Interviewer: How does a nanobody hold a patch where acidic side chains, arginines and leucines lie side by side? The target is holo-[acyl-carrier-protein] synthase from Streptomyces avermitilis.

Target sequence: MSIIGVGIDVAEIDRFRASLERTPGLADRLFLERELLLPNGERRGIASLAARFAAKEAVAKALGAPGGLYWTDAEVWVEDSGRPRLRVTGTVAARAAELGVQSWHVSLSHDAGVASAVVVAEG

Starting nanobody: QLQLVESGGGLVQAGGSMRLSCAASRNIIDFSVGWHRQAPGKQRELVAKIFDDRTEYADSVKGRFTISRDNTKNTVYLQMNSLKVEDTAVYYCAALDTSKIRYYWGQGTQVTVSS

Folding the sequences together gives this model.
């Protein structure tokens, strides 16, 4: 077992909200439907979405910031316990396989108008 | 503000086809639009959605269902082929204002697939 990469990202929540408002369709390009909408049909809050965006950025950094990654190929989901997890597919999974990544670790936080995420790629 | 009206549901035999339509009360070009379904006793689940040329499908319907839209008619379609009994559900049209993360829902249309 070895650490293949570590990524961290920080997003200002108000700036993130403004970016979504300025660019129609951006939320759909960044997130899968199940990341946008809770199982009960209610929408996910903006602070939580900002943290998930930071996690996707952190994934890219952990993989060496390659070009050509789709943000929806790195999904943040939550176990019944409330613990966040990563699921990677498509372009992200392909790059992860090239680097020998076998497991992922993620932590999210938001406070004081800022959302953050740290990601560890482990081989 | 935005009203969605589903049509095209009904009874169909397994293996058959059906097309659902969702008429929007105004222009939906900047909305992410799609279909969800809810079977008795189950949680509502995404079936398909489309924004611009990008689509997302549930694994259970890939290769059998096709979502499309006609922006000149403010209408979204779901073509359902090779229907199975497990596709039986109330199908809801949904539209997402991607800038405000605001959802609008239709009233639903029943699809029943008999064996």
């Amino acid at each position: 077992m070895s650490i293949i990469g570590v990524g961290i990202d920080v997003a200002e929540i108000d700036r993130f909200r403004a970016s979504l408002e300025r660019t129609p369709g951006l939320a759909d390009r960044l997130f899968l439907e199940r990341e946008l909408l809770l199982p009960n049909g209610e929408r996910r809050g903006i602070a939580s979405l900002a943290a998930r965006f930071a996690a996707k950025e952190a994934v890219a950094k952990a993989l060496g910031a390659p070009g050509g990654l789709y943000w929806t190929d790195a999904e943040v989901w939550v176990e019944d316990s409330g613990r966040p997890r990563l699921r990677v597919t498509g372009t992200v999974a392909a790059r992860a396989a090239e680097l020998g990544v076998q497991s992922w670790h993620v932590s999210l936080s938001h406070d004081a108008g800022v959302a953050s995420a740290v990601v560890v790629a482990e081989g | 503000q935005l009203q969605l009206v589903e049509s095209g549901g009904g009874l169909v035999q397994a293996g058959g086809s059906m097309r659902l339509s969702c008429a929007a009360s105004r222009n939906i070009i900047d909305f992410s639009v799609g279909w969800h379904r809810q079977a008795p006793g189950k949680q509502r689940e995404l079936v398909a959605k489309i924004f611009d040329d990008r689509t997302e499908y549930a694994d259970s319907v890939k290769g059998r269902f096709t979502i499309s839209r006609d922006n000149t008619k403010n209408t979204v379609y779901l073509q359902m082929n090779s229907l199975k009994v497990e596709d039986t559900a109330v199908y809801y049209c949904a539209a997402l204002d991607t800038s405000k993360i605001r959802y609008y829902w239709g009233q639903g249309t029943q699809v029943t697939v008999s064996s």

Designer: It has to accommodate both charge and greasy surface. Every structure here is modelled, so every binding effect is a prediction rather than a measurement. Numbering runs sequentially along each chain, without an antibody scheme.

Interviewer: Does S32K, in the binder's CDR1, help or hurt?

Designer: It is predicted to hurt badly. S32 hydrogen-bonds to target D28, and with lysine no reliable complex emerges. Despite its complementary charge, lysine may be too long.

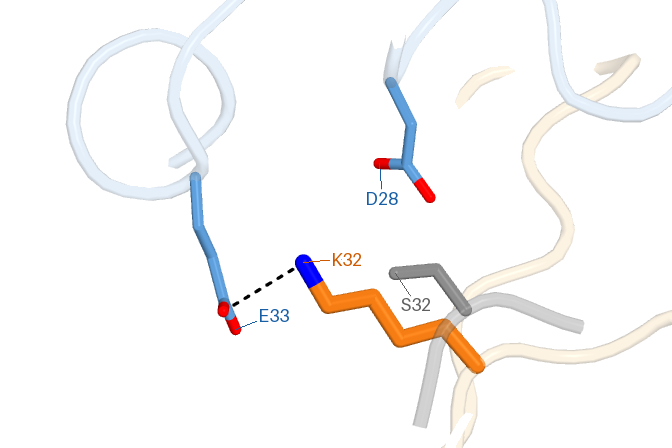
S32K near target D28 and E33, with the old side chain gray, the new one orange and target residues blue. Only one of the repeated predictions is pictured each time, with dashes for its possible hydrogen bonds; a bond that most other predictions lack is treated as absent in the text.

Interviewer: True or false: D30R, also in CDR1, binds less tightly than the starting design.

Designer: False; it is predicted to bind more tightly and becomes the running best. D30 only grazes target P24, and R30 makes no lasting contact, so direct contacts don't explain the gain. Elsewhere, binder R44 replaces K49 in a salt bridge to target E33. The charge reversal may suit this acidic neighbourhood.

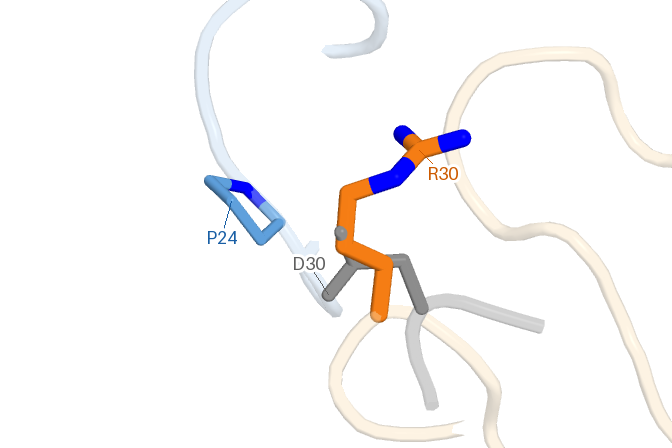
D30R beside target P24.

Interviewer: With Y103D in CDR3, would the binder lose grip?

Designer: Yes, its predicted grip loosens sharply. Y103 rests against target E33 and L37, while the variant finds no convincing placement. Aspartate probably sacrifices that packing and repels E33.

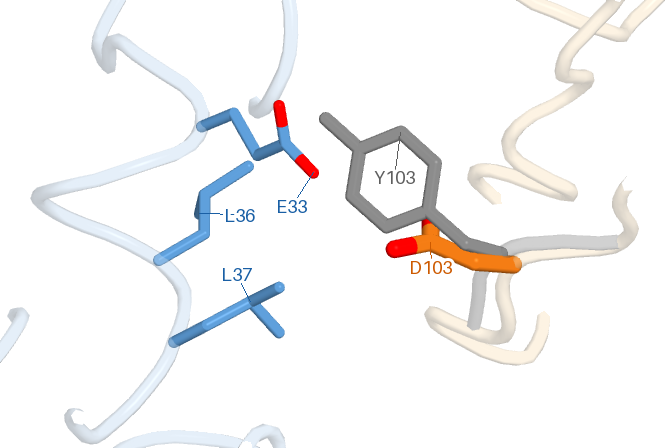
Y103D overlaid on the earlier pose, with target E33, L36 and L37.

Interviewer: Does K49Y, in CDR2, strengthen binding?

Designer: No, predicted binding gets much weaker. K49 lies against target D28 and forms a salt bridge with it. Tyrosine cannot supply that charge, which may be why the pose becomes uncertain.

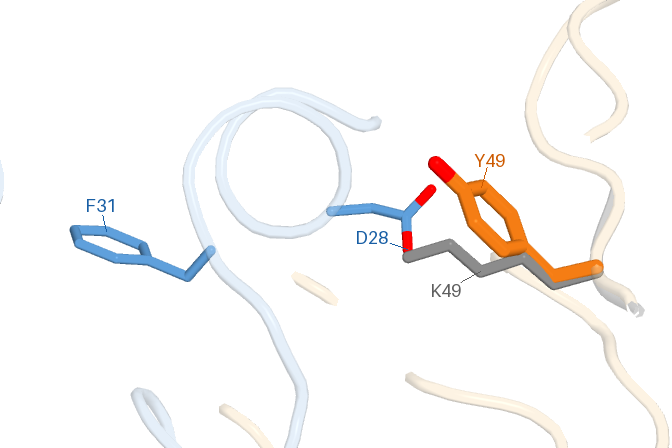
K49Y overlaid on the earlier pose, with target D28 and F31.

Interviewer: Does Y103N help or hurt?

Designer: It hurts greatly in the model, leaving no dependable pose. Asparagine is neutral, so repulsion alone cannot explain this position. Lost packing against target E33 and L37 is a likelier common cause.

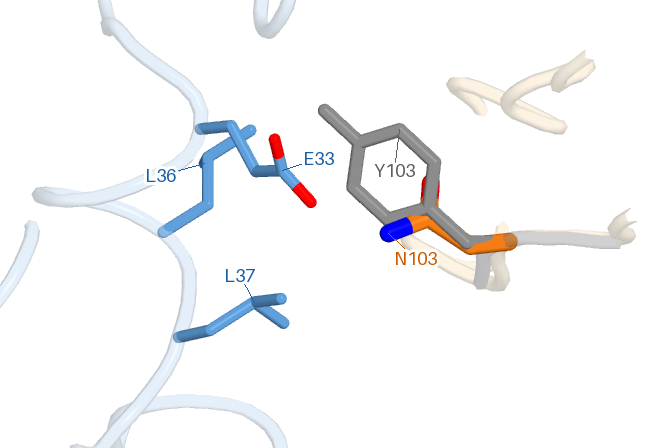
Y103N overlaid on the earlier pose, with target E33, L36 and L37.

Interviewer: True or false: K49R binds less tightly than the running best.

Designer: True, far less tightly by prediction. Arginine keeps the charge that pairs with target D28, yet no clear binding mode remains. Lysine's size and shape apparently matter too.

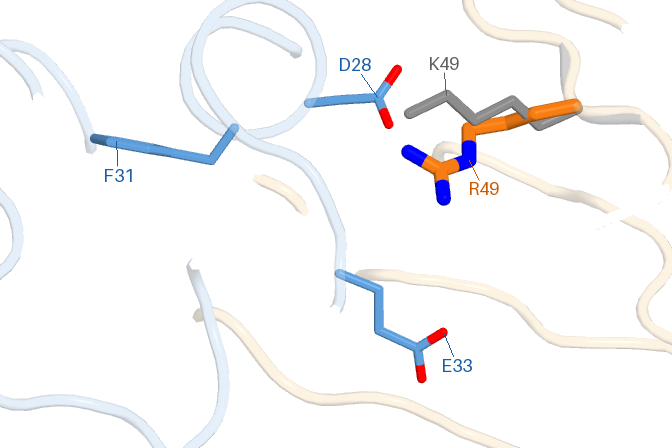
K49R overlaid on the earlier pose, with target D28, F31 and E33.

Interviewer: Would S99W, in CDR3, cost the binder its grip?

Designer: Yes, a much looser grip is expected. S99 hydrogen-bonds to the backbone of target E21, whereas the tryptophan variant has no settled placement. Its large ring may not fit.

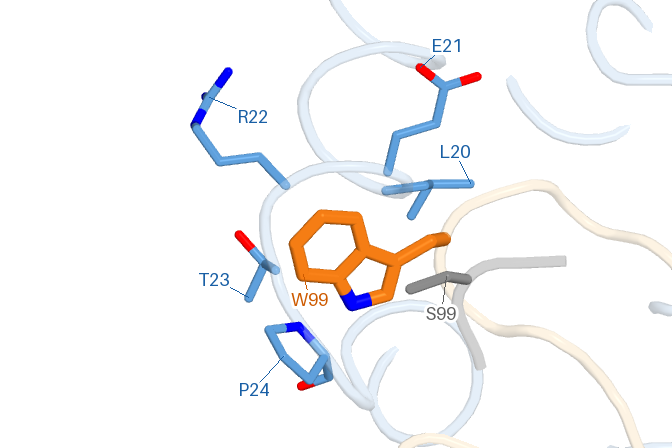
S99W beside target residues L20 through P24.

Interviewer: Does the neighbouring substitution T98Y strengthen binding?

Designer: No, computed binding gets far weaker. T98 sits against target G25 and hydrogen-bonds to its backbone. Tyrosine carries its hydroxyl much farther out, probably spoiling that close fit, and the complex becomes doubtful.

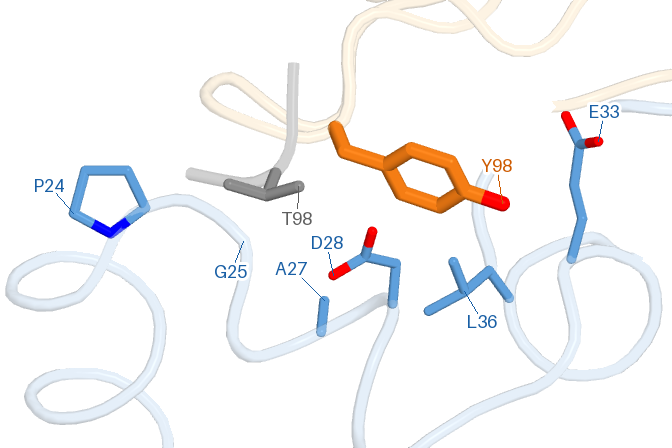
T98Y with target P24, G25, A27 and D28.

Interviewer: Is Y103E a help or a hindrance?

Designer: A severe hindrance, the prediction says, with no trustworthy pose. Glutamate reaches farther than aspartate, but presumably still offers poor packing to target L37 and a like charge to E33.

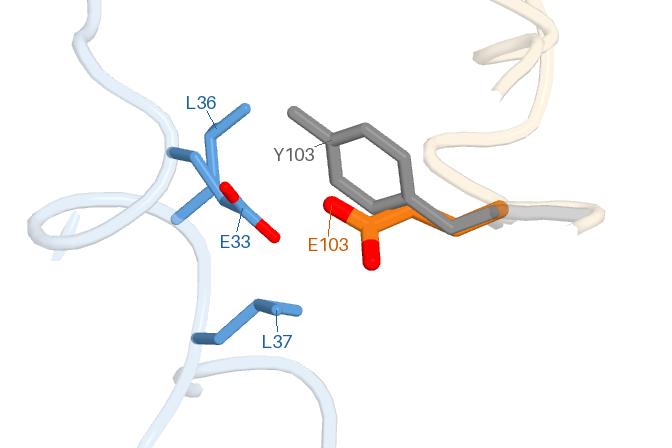
Y103E overlaid on the earlier pose, with target E33, L36 and L37.

Interviewer: True or false: L96D, in CDR3, binds less tightly than the running best.

Designer: True, and the predicted loss is large. L96 touches target D28, so aspartate would put acid beside acid. That may be why the variant cannot be placed reliably.

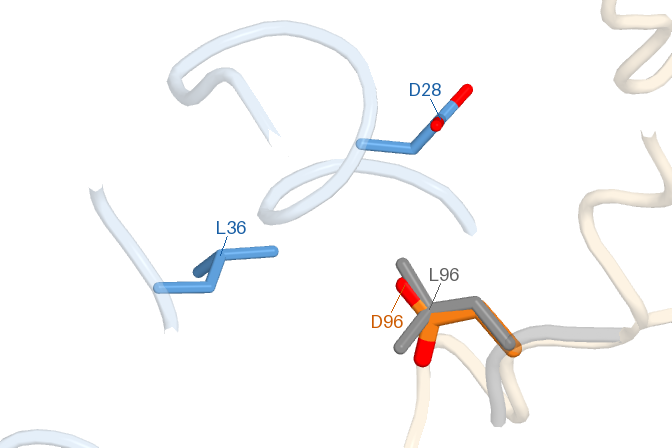
L96D overlaid on the earlier pose, with target D28 and L36.

Interviewer: If the S99V variant were made, would it lose grip?

Designer: No, its grip is predicted to tighten, and S99V joins D30R in the running best. Serine's hydrogen bond to the target E21 backbone gives way to valine packing against target P24. Binder K100 also loses its backbone hydrogen bond to target R43. A compact nonpolar contact with the proline ring seems to outweigh both losses.

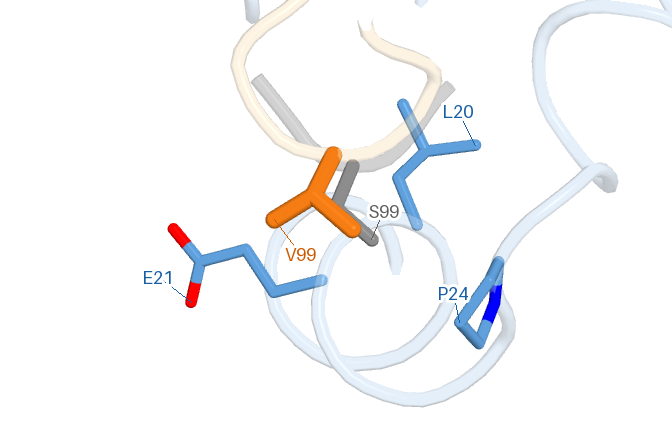
S99V with target L20, E21 and P24.

Interviewer: Does T98V strengthen binding?

Designer: No, modelled binding weakens greatly, and the pose is no longer secure. Valine has nearly threonine's shape but no hydroxyl, which suggests that the hydrogen bond to the target G25 backbone matters.

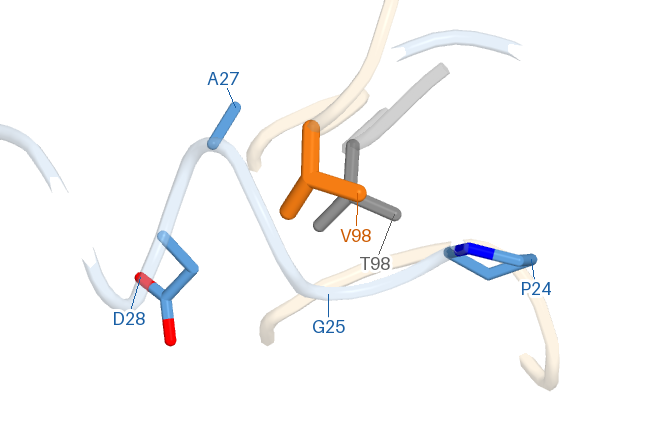
T98V overlaid on the earlier pose, with target P24, G25, A27 and D28.

Interviewer: Does S32Y help or hurt?

Designer: It is expected to hurt a great deal. S32 both touches and hydrogen-bonds to target D28, while tyrosine yields no credible arrangement. As in the lysine round, space looks limiting.

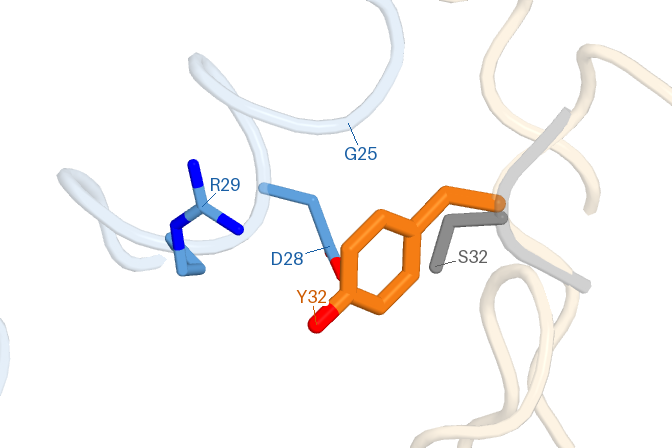
S32Y with target G25, D28 and R29.

Interviewer: True or false: K49I binds less tightly than the running best.

Designer: True, much less tightly in the model. Here K49 packs against target D28, forms a salt bridge with it and hydrogen-bonds to its backbone. Isoleucine can make neither polar contact, and the placement becomes unclear.

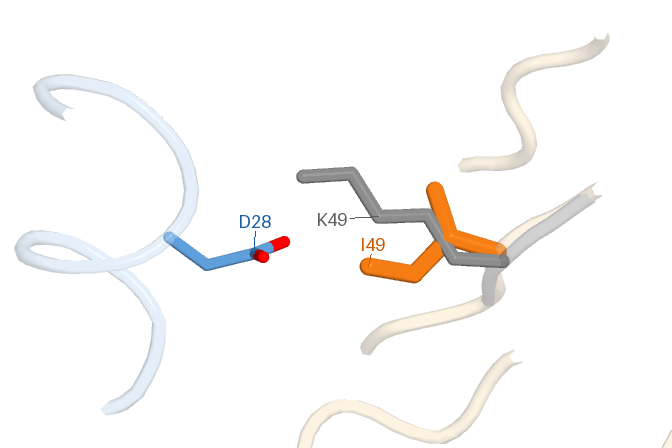
K49I overlaid on the earlier pose, with target D28.

Interviewer: Would L96P loosen the grip?

Designer: Yes, drastically, by prediction. L96 now lies against target D28 and L36, but proline gives no well-defined complex. It probably shortens the reach and distorts the base of CDR3.

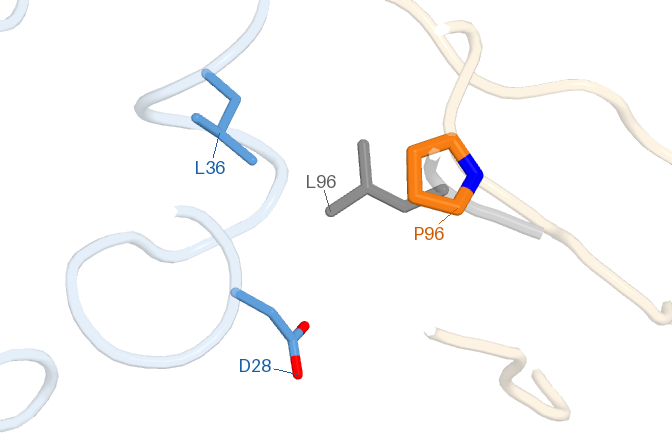
L96P overlaid on the earlier pose, with target D28 and L36.

Interviewer: Does Y103L strengthen binding?

Designer: Yes, it strengthens predicted binding and enters the running best. Leucine packs against target E33 and L37 as tyrosine does, suggesting that nonpolar surface matters more than a ring or hydroxyl. Binder R44 loses its salt bridge to target E33, and binder K49 keeps only its salt bridge to D28, so the contacts don't fully explain the gain.

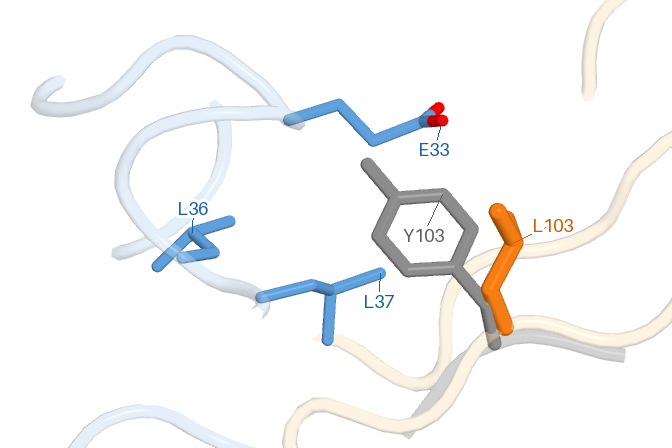
Y103L with target E33, L36 and L37.

Interviewer: Does K49N help or hurt?

Designer: It hurts heavily in the prediction, with no firm pose. Asparagine is polar, but probably too short, as well as uncharged, to replace lysine opposite target D28.

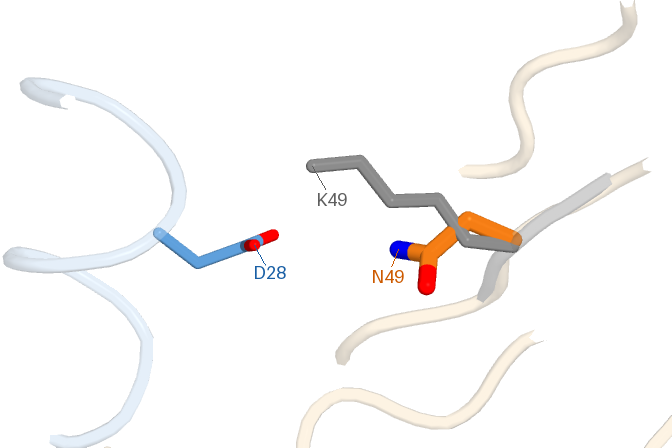
K49N overlaid on the earlier pose, with target D28.

Interviewer: Which variant ranks highest overall?

Designer: D30R/S99V/Y103L. It is predicted to bind far better than the start, with moderate confidence in the modelled interface.

Its sequence: QLQLVESGGGLVQAGGSMRLSCAASRNIIRFSVGWHRQAPGKQRELVAKIFDDRTEYADSVKGRFTISRDNTKNTVYLQMNSLKVEDTAVYYCAALDTVKIRLYWGQGTQVTVSS

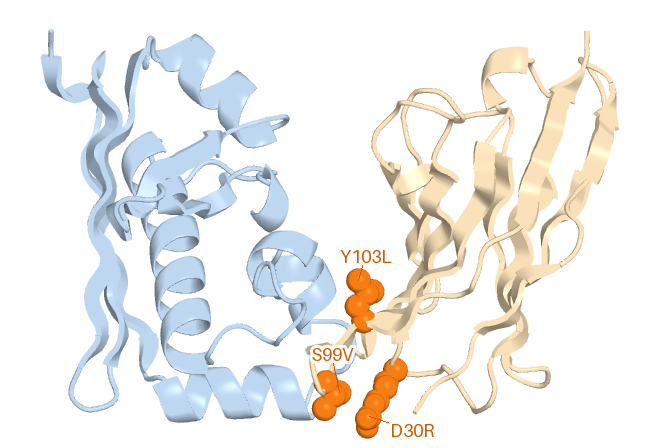
The whole final complex, target pale blue and binder pale orange, with the D30R/S99V/Y103L side chains as orange spheres.

Interviewer: So what does this target want from a binder?

Designer: The predictions favor closely fitted polar contacts. Target D28 takes a hydrogen bond from the binder's small S32 and a salt bridge from K49, while the target G25 backbone pairs with binder T98.

Around these, they favor nonpolar packing: binder V99 against target P24, L96 against target L36, and L103 against target E33 and L37. Arginine is preferred to aspartate at binder position 30, and in the final model it too touches P24. Binder F51 and I101 add packing, though no substitution tests them.

On the binder, the predictions argue against bulk at 32, 98 or 99, losing the hydroxyl at 98, aspartate or proline at 96, acidic or small polar side chains at 103, and replacing K49, even with arginine.